# Side-chain variation in a nanobody against a Rhodobacterales metal-binding protein

The target was a metal-binding protein from Rhodobacterales, or possibly one domain of it: MGDRITVCATCREGAGRALADHLREKGVAVRLVECLNACSAPLALAVTGEGKATYLFTGVDPEAQAEEVVAFAALYRDAPRGEVADARPCGNLRFCLRGRIPA

The starting nanobody (VHH) had the sequence: QLQLVETGGGLVKPGGSLRLSCVVSGFTSGIYWLAWVRQAPGKELEWVSTILAKFGITYYEDSVRGRFTISTDNAKNTLYLQMSSLKPEDTAVYYCARTTSFNYDDIKYFDPWGQGTQVTVSS

Predicted complex (target, then binder):
Amino acid sequence: MGDRITVCATCREGAGRALADHLREKGVAVRLVECLNACSAPLALAVTGEGKATYLFTGVDPEAQAEEVVAFAALYRDAPRGEVADARPCGNLRFCLRGRIPA
Amino acid sequence: QLQLVETGGGLVKPGGSLRLSCVVSGFTSGIYWLAWVRQAPGKELEWVSTILAKFGITYYEDSVRGRFTISTDNAKNTLYLQMSSLKPEDTAVYYCARTTSFNYDDIKYFDPWGQGTQVTVSS
Repeated sequence: MGDRITVCATCREGAGRALADHLREKGVAVRLVECLNACSAPLALAVTGEGKATYLFTGVDPEAQAEEVVAFAALYRDAPRGEVADARPCGNLRFCLRGRIPA
Repeated sequence: QLQLVETGGGLVKPGGSLRLSCVVSGFTSGIYWLAWVRQAPGKELEWVSTILAKFGITYYEDSVRGRFTISTDNAKNTLYLQMSSLKPEDTAVYYCARTTSFNYDDIKYFDPWGQGTQVTVSS
């Protein structure tokens, strides 16, 4: 409810669309944005929700890490104020964390 | 198996400086999410600093900000803590640890830990 993942897939457009479709099949609200060739490493995504912490990930592999993103989305949905403490269920996604803004 | 080994502790006078090292070895040589934690005599563990080395992002506990600098050298798989303007209250065993938390200072999710190195700040 109000949670959203914004997927930025400048250099991996087909893979970004596939990730967005996969996330939607799992009930995650997703916005796919295509940036001009100025984006940093593929693939960037932001996880937001009203009154919740914001997480920015970069360098995400949309094929290998799709399930890790799904896992994060579920933890984020269920966490108080979206604050996901334990990164272990998300595997290597923790290494893609670029920034976190507290709720 | 991931192993962390701290070195560089010792006795130093107030106002002095010391650099701690933590050499990382093991199956997955990730230095991306590493932290320093300390335990003063008779006190609980206290988080000191965390580095997200992939992006060079650093976090510090308030009492050490401006005096301590966390850094890494990927070629040597080594985490550092440069300590300056040391005070007697900085006396502690210093541990390096890997964080498994998106909350960079939540030490209950730190695993594994090194064995620690003693820092003593005394006249």

The site comprised a target loop around Val84 to Cys90, a helical stretch from Leu93 to Cys96, and nearby residues including Phe57, Phe72, Leu97 and Arg98. Numbering is sequential along each chain, with no antibody scheme applied. All structures and effects on binding were computed, not measured. At each step, swaps were made in the best design so far, termed the baseline.

## CDR3 and the edge of CDR2

In step 1, the Phe102Ala + Tyr109Gly variant was predicted to perform worse than the starting design. Binder Phe102 had packed among target residues including Phe57, Phe72 and Val84, while binder Tyr109 had rested on target Ala85 and Asp86. The variant could not be placed reliably, plausibly because removing both rings took away too much packing surface.

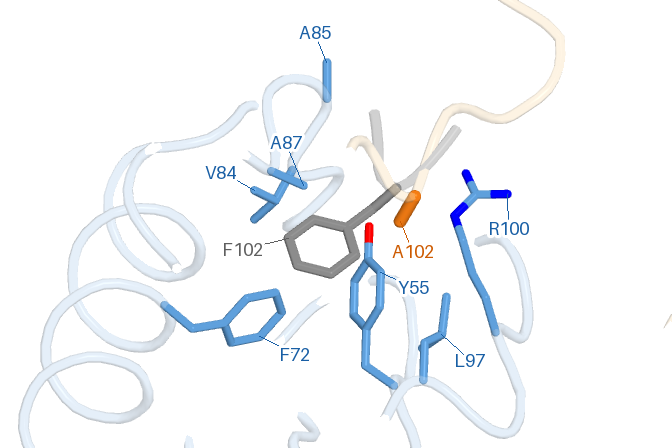
Phe102Ala overlaid on the earlier pose, with the old side chain gray, the new one orange, and target residues including Phe72 and Val84 blue. Each close-up shows one of several predicted models, with close polar atoms joined by dashes; the description keeps to bonds found in a majority of the models.

Predicted binding under Ile57Met + Thr100Asp, in step 2, was impaired. Binder Ile57 had lain against target Arg98, and binder Thr100 against target Arg88. An aspartate might have been expected to pair with the latter arginine, but no dependable pose emerged to show a salt bridge or explain the decline.

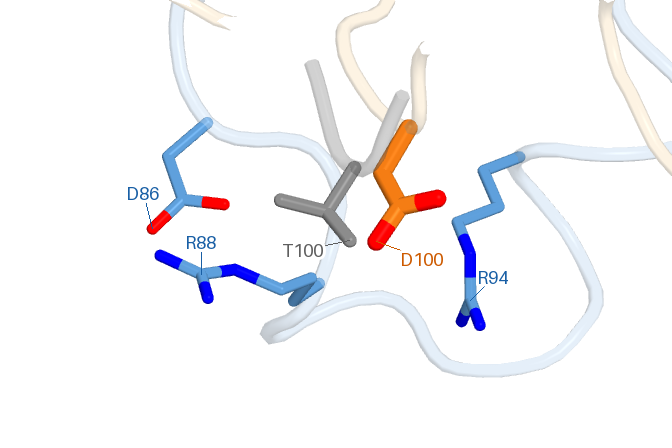
Thr100Asp beside target Asp86, Arg88 and Arg94.

The expected effect of Ile57Leu + Phe102Asp, in step 3, was weaker binding. The binder's placement was again uncertain. The first swap was conservative, whereas the second put a charge in place of a ring with largely nonpolar surroundings, where a carboxylate would probably be costly to bury.

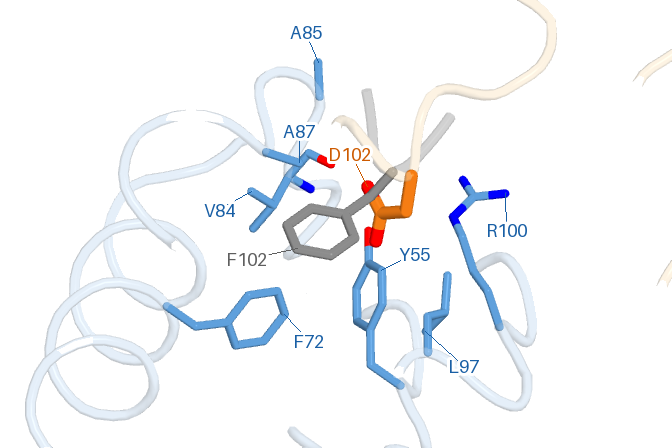
Phe102Asp overlaid on the earlier pose, among target Tyr55, Phe72, Val84 and Leu97.

In step 4, the Ile57Leu + Thr100Leu variant was predicted to outperform the starting design, and it became the baseline. Binder Leu57 still packed against target Arg98, while binder Leu100 kept the backbone hydrogen bond to target Ala87 and the contact with target Arg88. Leucine may have fitted the hydrocarbon stems of these arginines better, although the unchanged contacts did not explain the gain.

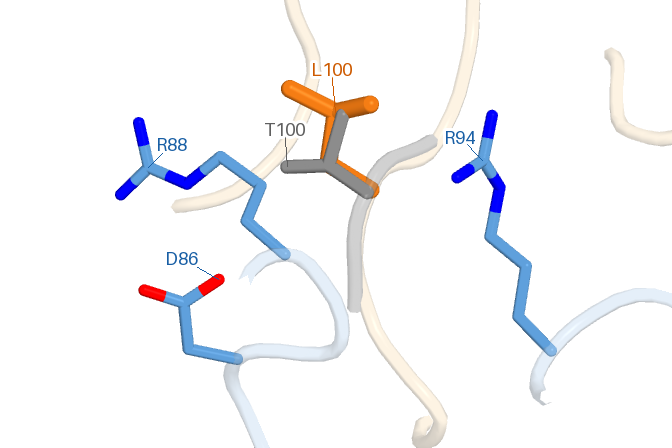
Thr100Leu beside target Asp86, Arg88 and Arg94.

Modelled binding under Leu100Tyr + Ser101Trp, in step 5, was severely impaired. Both original residues had been hydrogen-bonded to the target loop, Ser101 to the backbone of target Ala85, and the variant had no well-defined pose. A bulky indole may not have fitted where serine approached the loop so closely.

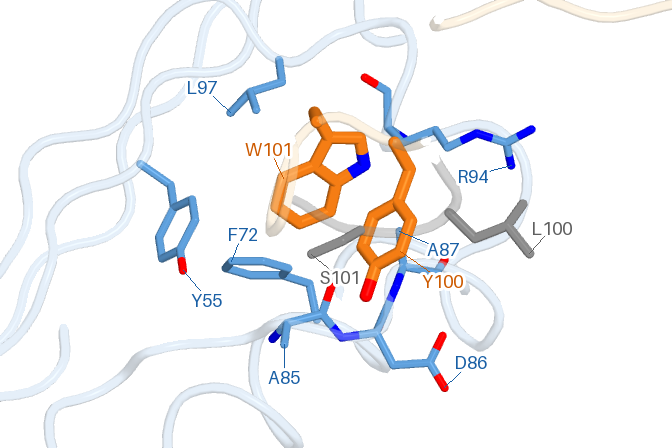
Leu100Tyr + Ser101Trp overlaid on the earlier pose, near target Ala85, Asp86 and Ala87.

## The target helix and the adjoining loop

The predicted effect of Trp33Phe + Arg98Asn, in step 6, was much stronger binding, and both swaps were carried forward. Binder Arg98 had held a positive charge near target Arg94, which the neutral Asn98 only grazed. The smaller ring at binder position 33 kept target Arg94 and Phe95 but gave up Leu97. Elsewhere, binder Ile31 and Leu52 gained packing against target Phe95, and binder Thr99 gained a backbone hydrogen bond to target Arg94. Less repulsion, less bulk or both probably allowed the loops to settle around the helix.

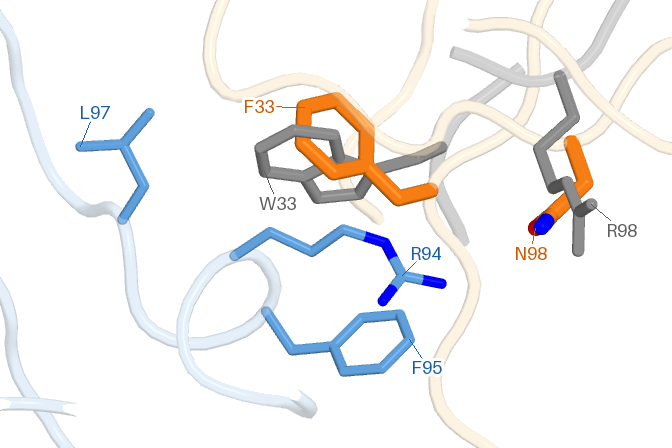
Trp33Phe + Arg98Asn with target Arg94, Phe95 and Leu97.

In step 7, the Ser101Arg + Tyr109Phe variant was predicted to perform far worse than this new baseline. No credible complex was obtained. Arginine replaced a small hydrogen-bonding residue with a long cation near target Arg88 and Arg94, suggesting crowding or repulsion, though loss of the binder's Tyr109 hydroxyl could also have mattered.

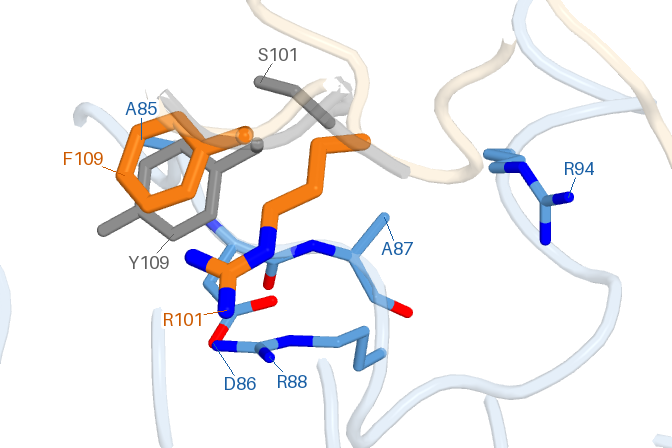
Ser101Arg + Tyr109Phe overlaid on the earlier pose, near target Ala85, Asp86, Arg88 and Arg94.

Computed binding under Asn103Tyr + Tyr109Trp, in step 8, was greatly impaired. Both original side chains had leaned on target Ala85, and the tyrosine also on target Asp86. Enlarging them together may have crowded that loop, but the pose was too uncertain to confirm this.

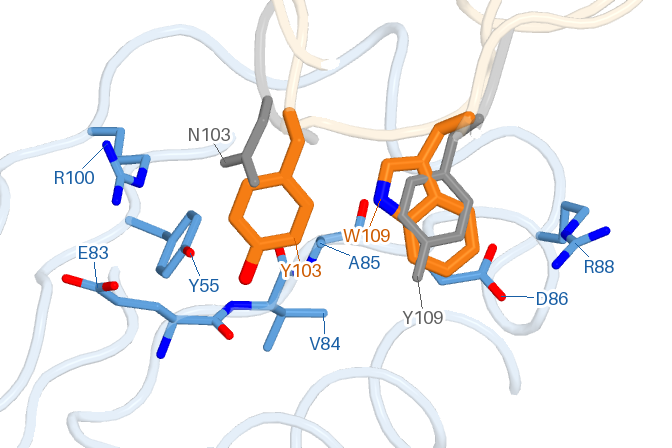
Asn103Tyr + Tyr109Trp overlaid on the earlier pose, near target Val84, Ala85 and Asp86.

The expected effect of Ile31Val + Thr99Asn, in step 9, was stronger binding, and this variant became the baseline. Binder Val31, one carbon smaller than isoleucine, still met target Phe95, and binder Asn99 retained the backbone hydrogen bond to target Arg94. The contacts thus offered no clear reason for the improvement, and neither swap could be credited alone.

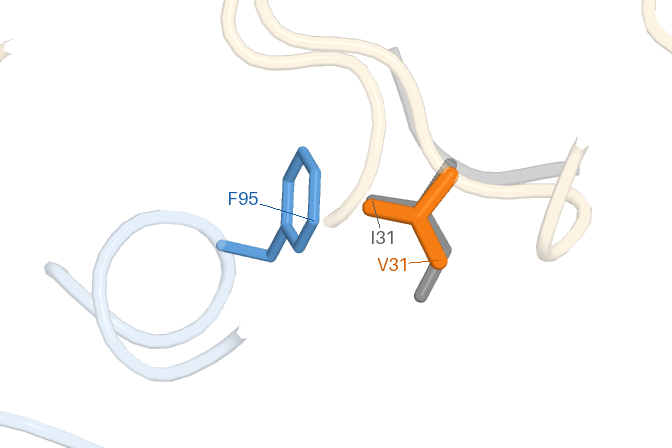
Ile31Val beside target Phe95.

## CDR2 and the flanks of CDR3

In step 10, the Leu52Val + Phe55Leu variant was predicted to perform far worse than the baseline. Binder residue 52 left target Phe95 and only brushed Leu97. Binder Phe55 had spanned target Thr58, Cys96, Leu97 and Arg98, of which leucine reached only Arg98. In CDR3, Ser101 lost its hydrogen bond and Phe102 some packing, suggesting that the shorter CDR2 side chains changed how the whole binder sat.

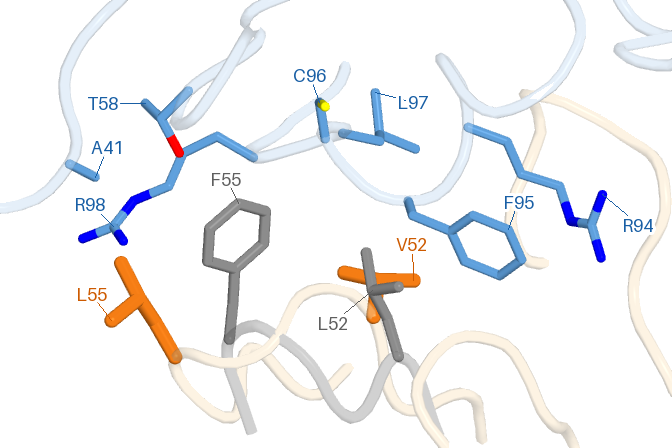
Leu52Val + Phe55Leu with target Thr58, Phe95, Cys96, Leu97 and Arg98.

Predicted binding under Phe33Ser + Phe55Trp, in step 11, was impaired. Binder Trp55 reached target Ala41 and Gly59 and hydrogen-bonded to the target backbone from Phe95 to Leu97, while binder Lys54 gained contact with Phe95. However, serine gave up nearly all the packing of binder Phe33 against the helix, binder Leu52 left target Phe95, and binder Ser101 lost its hydrogen bond. The added contacts apparently did not compensate.

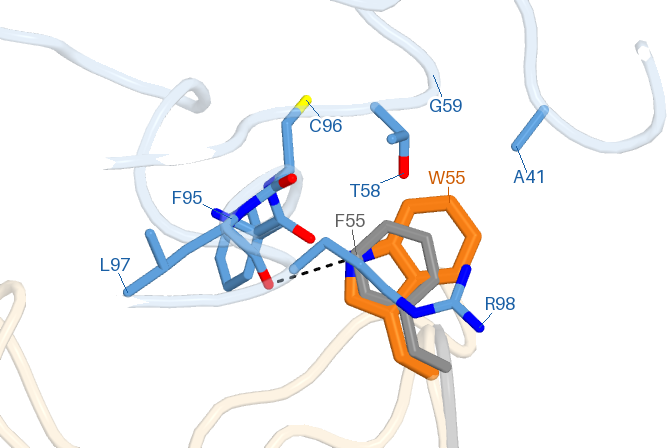
Phe55Trp with target Ala41, Thr58, Gly59 and Phe95 to Arg98.

The computed effect of Ser101Gly + Tyr109Gly, in step 12, was much weaker binding. Binder Gly109 made only marginal contact with target Ala85. Binder Gly101 bonded to Ala85 through its backbone, while the backbone bond of binder Phe102 moved from target Ala85 to Val84, and binder Phe102 and Asn103 reached target Tyr55. CDR3 seemed to have slipped along the loop, perhaps because the glycines made it more flexible, and CDR2 lost packing as well.

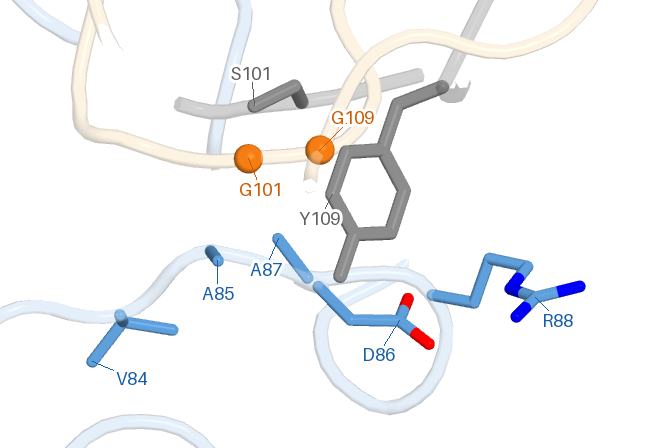
Ser101Gly + Tyr109Gly along target Val84 to Arg88.

In step 13, the Lys54Met + Leu100Tyr variant was predicted to perform worse than the baseline. Binder residue 54 exchanged a hydrogen bond to the backbone of target Gly59 for packing against target Phe95. Binder Tyr100 kept the leucine's contacts and added target Asp86, but its neighbour Ser101 lost its hydrogen bond. The extra packing may have been worth less than the polar contacts given up.

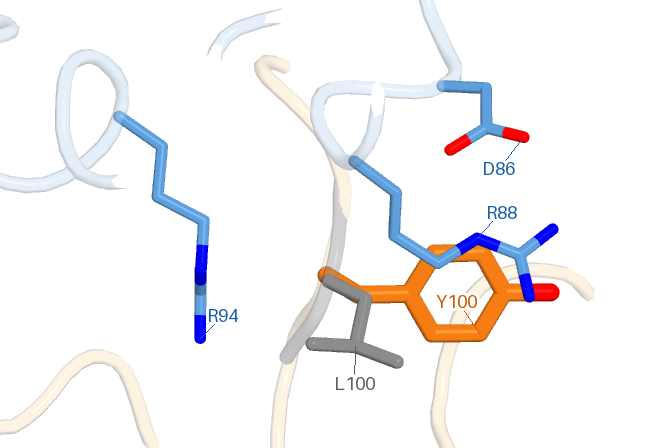
Leu100Tyr beside target Asp86, Arg88 and Arg94.

Modelled binding under Tyr32Leu + Lys54Asp, in step 14, was severely impaired. Binder Tyr32 had only skimmed target Phe95, and neither new residue held a lasting contact. Unlike lysine, an aspartate side chain cannot donate a hydrogen bond to a backbone carbonyl, which may explain the lost link to target Gly59. Binder Phe55 also came away from target Thr58, Cys96 and Leu97.

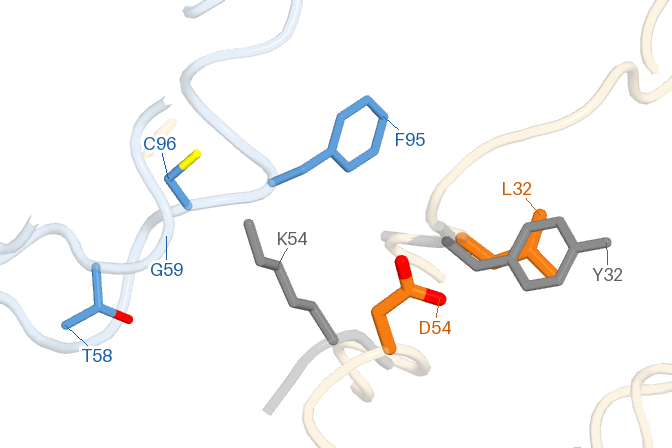
Tyr32Leu + Lys54Asp with target Thr58, Gly59, Phe95 and Cys96.

The expected effect of Leu52Phe + Leu100Thr, in step 15, was weaker binding. Binder Thr100 made the same contacts as leucine, but binder Phe52 lost target Phe95, and binder Phe102 lost target Asp86 and Leu93. Both a smaller and a larger residue at position 52 had now missed Phe95, suggesting a preference for leucine's shape, although neither was tested alone.

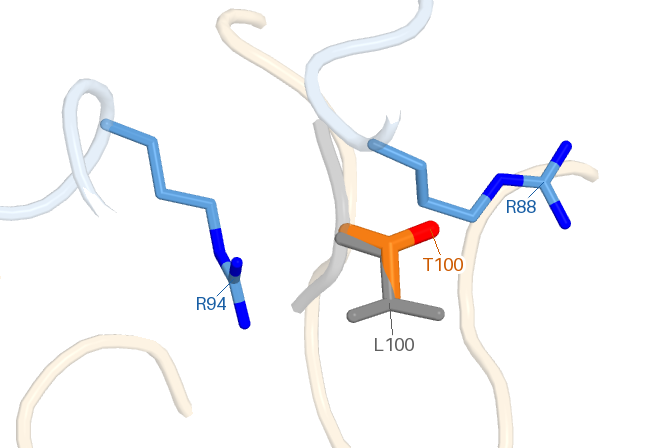
Leu100Thr beside target Arg88 and Arg94.

## The CDR3 tip and its pocket

In step 16, the Ser101Gly + Asn103Ser variant was predicted to perform worse than the baseline. Binder position 103 touched the target only lightly before and after. Binder Gly101 lacked the serine's hydrogen bond to target Ala85, and binder Phe102 lost target Leu93, consistent with the serine helping to position the loop tip.

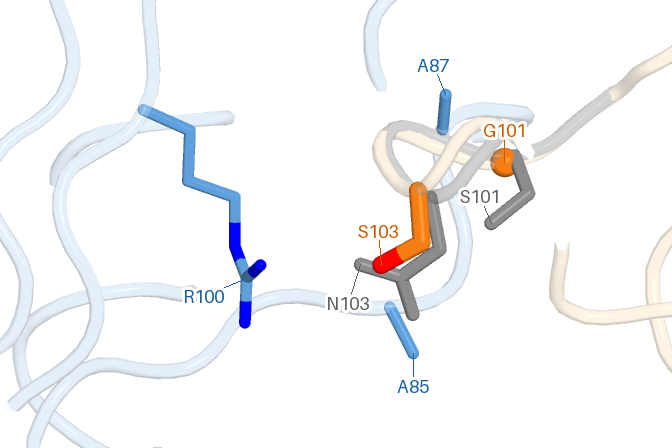
Ser101Gly + Asn103Ser with target Ala85, Ala87 and Arg100.

Predicted binding under Phe55Trp + Phe102Tyr, in step 17, was impaired. Binder Trp55 again formed hydrogen bonds to the target backbone. Binder Tyr102 stayed in the pocket but lost target Asp86, Cys90, Leu93 and Leu97. Its hydroxyl may have suited these mostly nonpolar surroundings poorly, though the tryptophan could have shared responsibility.

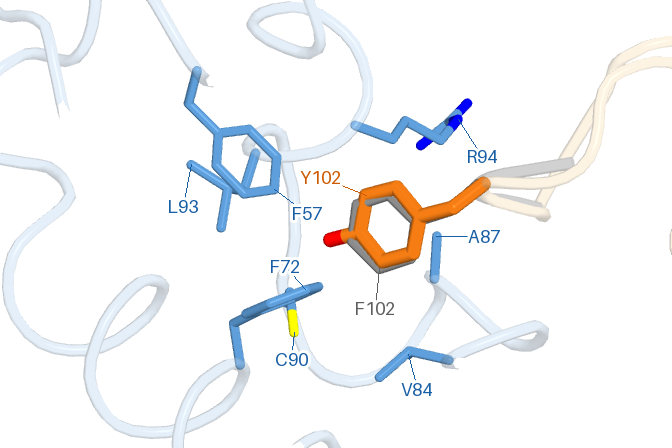
Phe102Tyr among target Phe57, Phe72, Val84, Cys90 and Leu93.

The computed effect of Ser101Gly + Phe102Ile, in step 18, was much weaker binding. The variant had no trustworthy pose. Branched isoleucine probably could not fill the space occupied by a flat ring, and the adjacent glycine may have loosened the loop further.

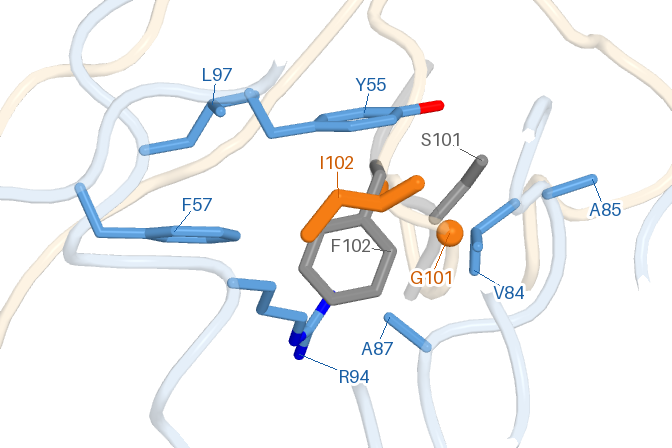
Ser101Gly + Phe102Ile overlaid on the earlier pose, near target Phe57, Val84, Ala85 and Leu97.

In step 19, the Val31Trp + Phe102Met variant was predicted to perform far worse than the baseline. Binder Trp31 still lay against target Phe95. Binder Met102 kept its backbone bond but lost target Asp86, Cys90 and Leu93, and the hydrogen bond from binder Ser101 disappeared. Hydrophobicity alone seemed insufficient for the pocket, although the added bulk in CDR1 may also have contributed.

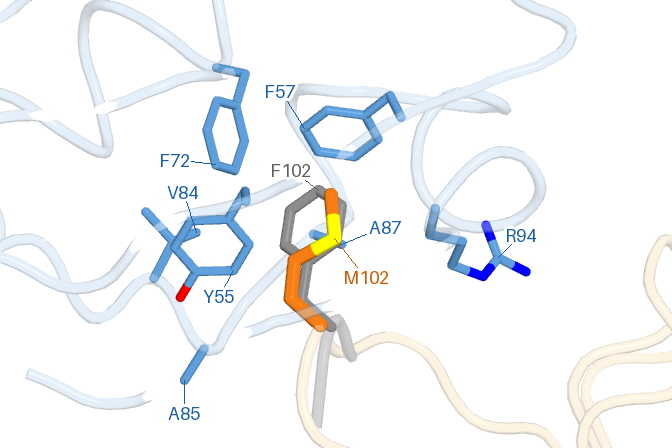
Phe102Met among target Phe57, Phe72, Val84 and Ala87.

## The interface as a whole

The best design was that of step 9, carrying Ile31Val + Trp33Phe + Ile57Leu + Arg98Asn + Thr99Asn + Thr100Leu. It was predicted to bind far better than the starting nanobody, through a confidently modelled interface.

Its sequence was: QLQLVETGGGLVKPGGSLRLSCVVSGFTSGVYFLAWVRQAPGKELEWVSTILAKFGLTYYEDSVRGRFTISTDNAKNTLYLQMSSLKPEDTAVYYCANNLSFNYDDIKYFDPWGQGTQVTVSS

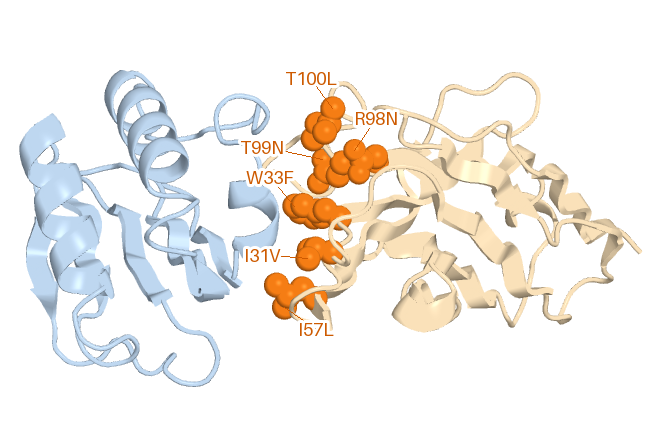
The whole final complex, with the target pale blue, the binder pale orange, and side chains that differ from the start as orange spheres.

The predictions favored a CDR3 that placed Phe102 in the pocket lined by target Phe57, Phe72, Val84 and Leu93. Around it, a small hydrogen-bonding Ser101, an aliphatic Leu100 and an aromatic Tyr109 held the target loop. Moderately sized nonpolar side chains, binder Val31, Phe33 and Leu52, surrounded target Phe95. Near target Arg94, the favored binder had a neutral residue at position 98 and a backbone hydrogen bond from Asn99. In CDR2, Lys54 bonded to target Gly59, while binder Phe55 and Leu57 packed against target Arg98.

Because swaps were made in pairs, these preferences remain inferences. With that caveat, the predictions argued against replacing binder Phe102, putting glycine or a bulky residue at 101, removing the ring at 33 or 109, shortening 52 and 55, or placing an acid at 54 or a positive charge at 98. They favored close-fitting side chains that preserved the hydrogen bonds to the target backbone over larger ones that simply reached more of its surface.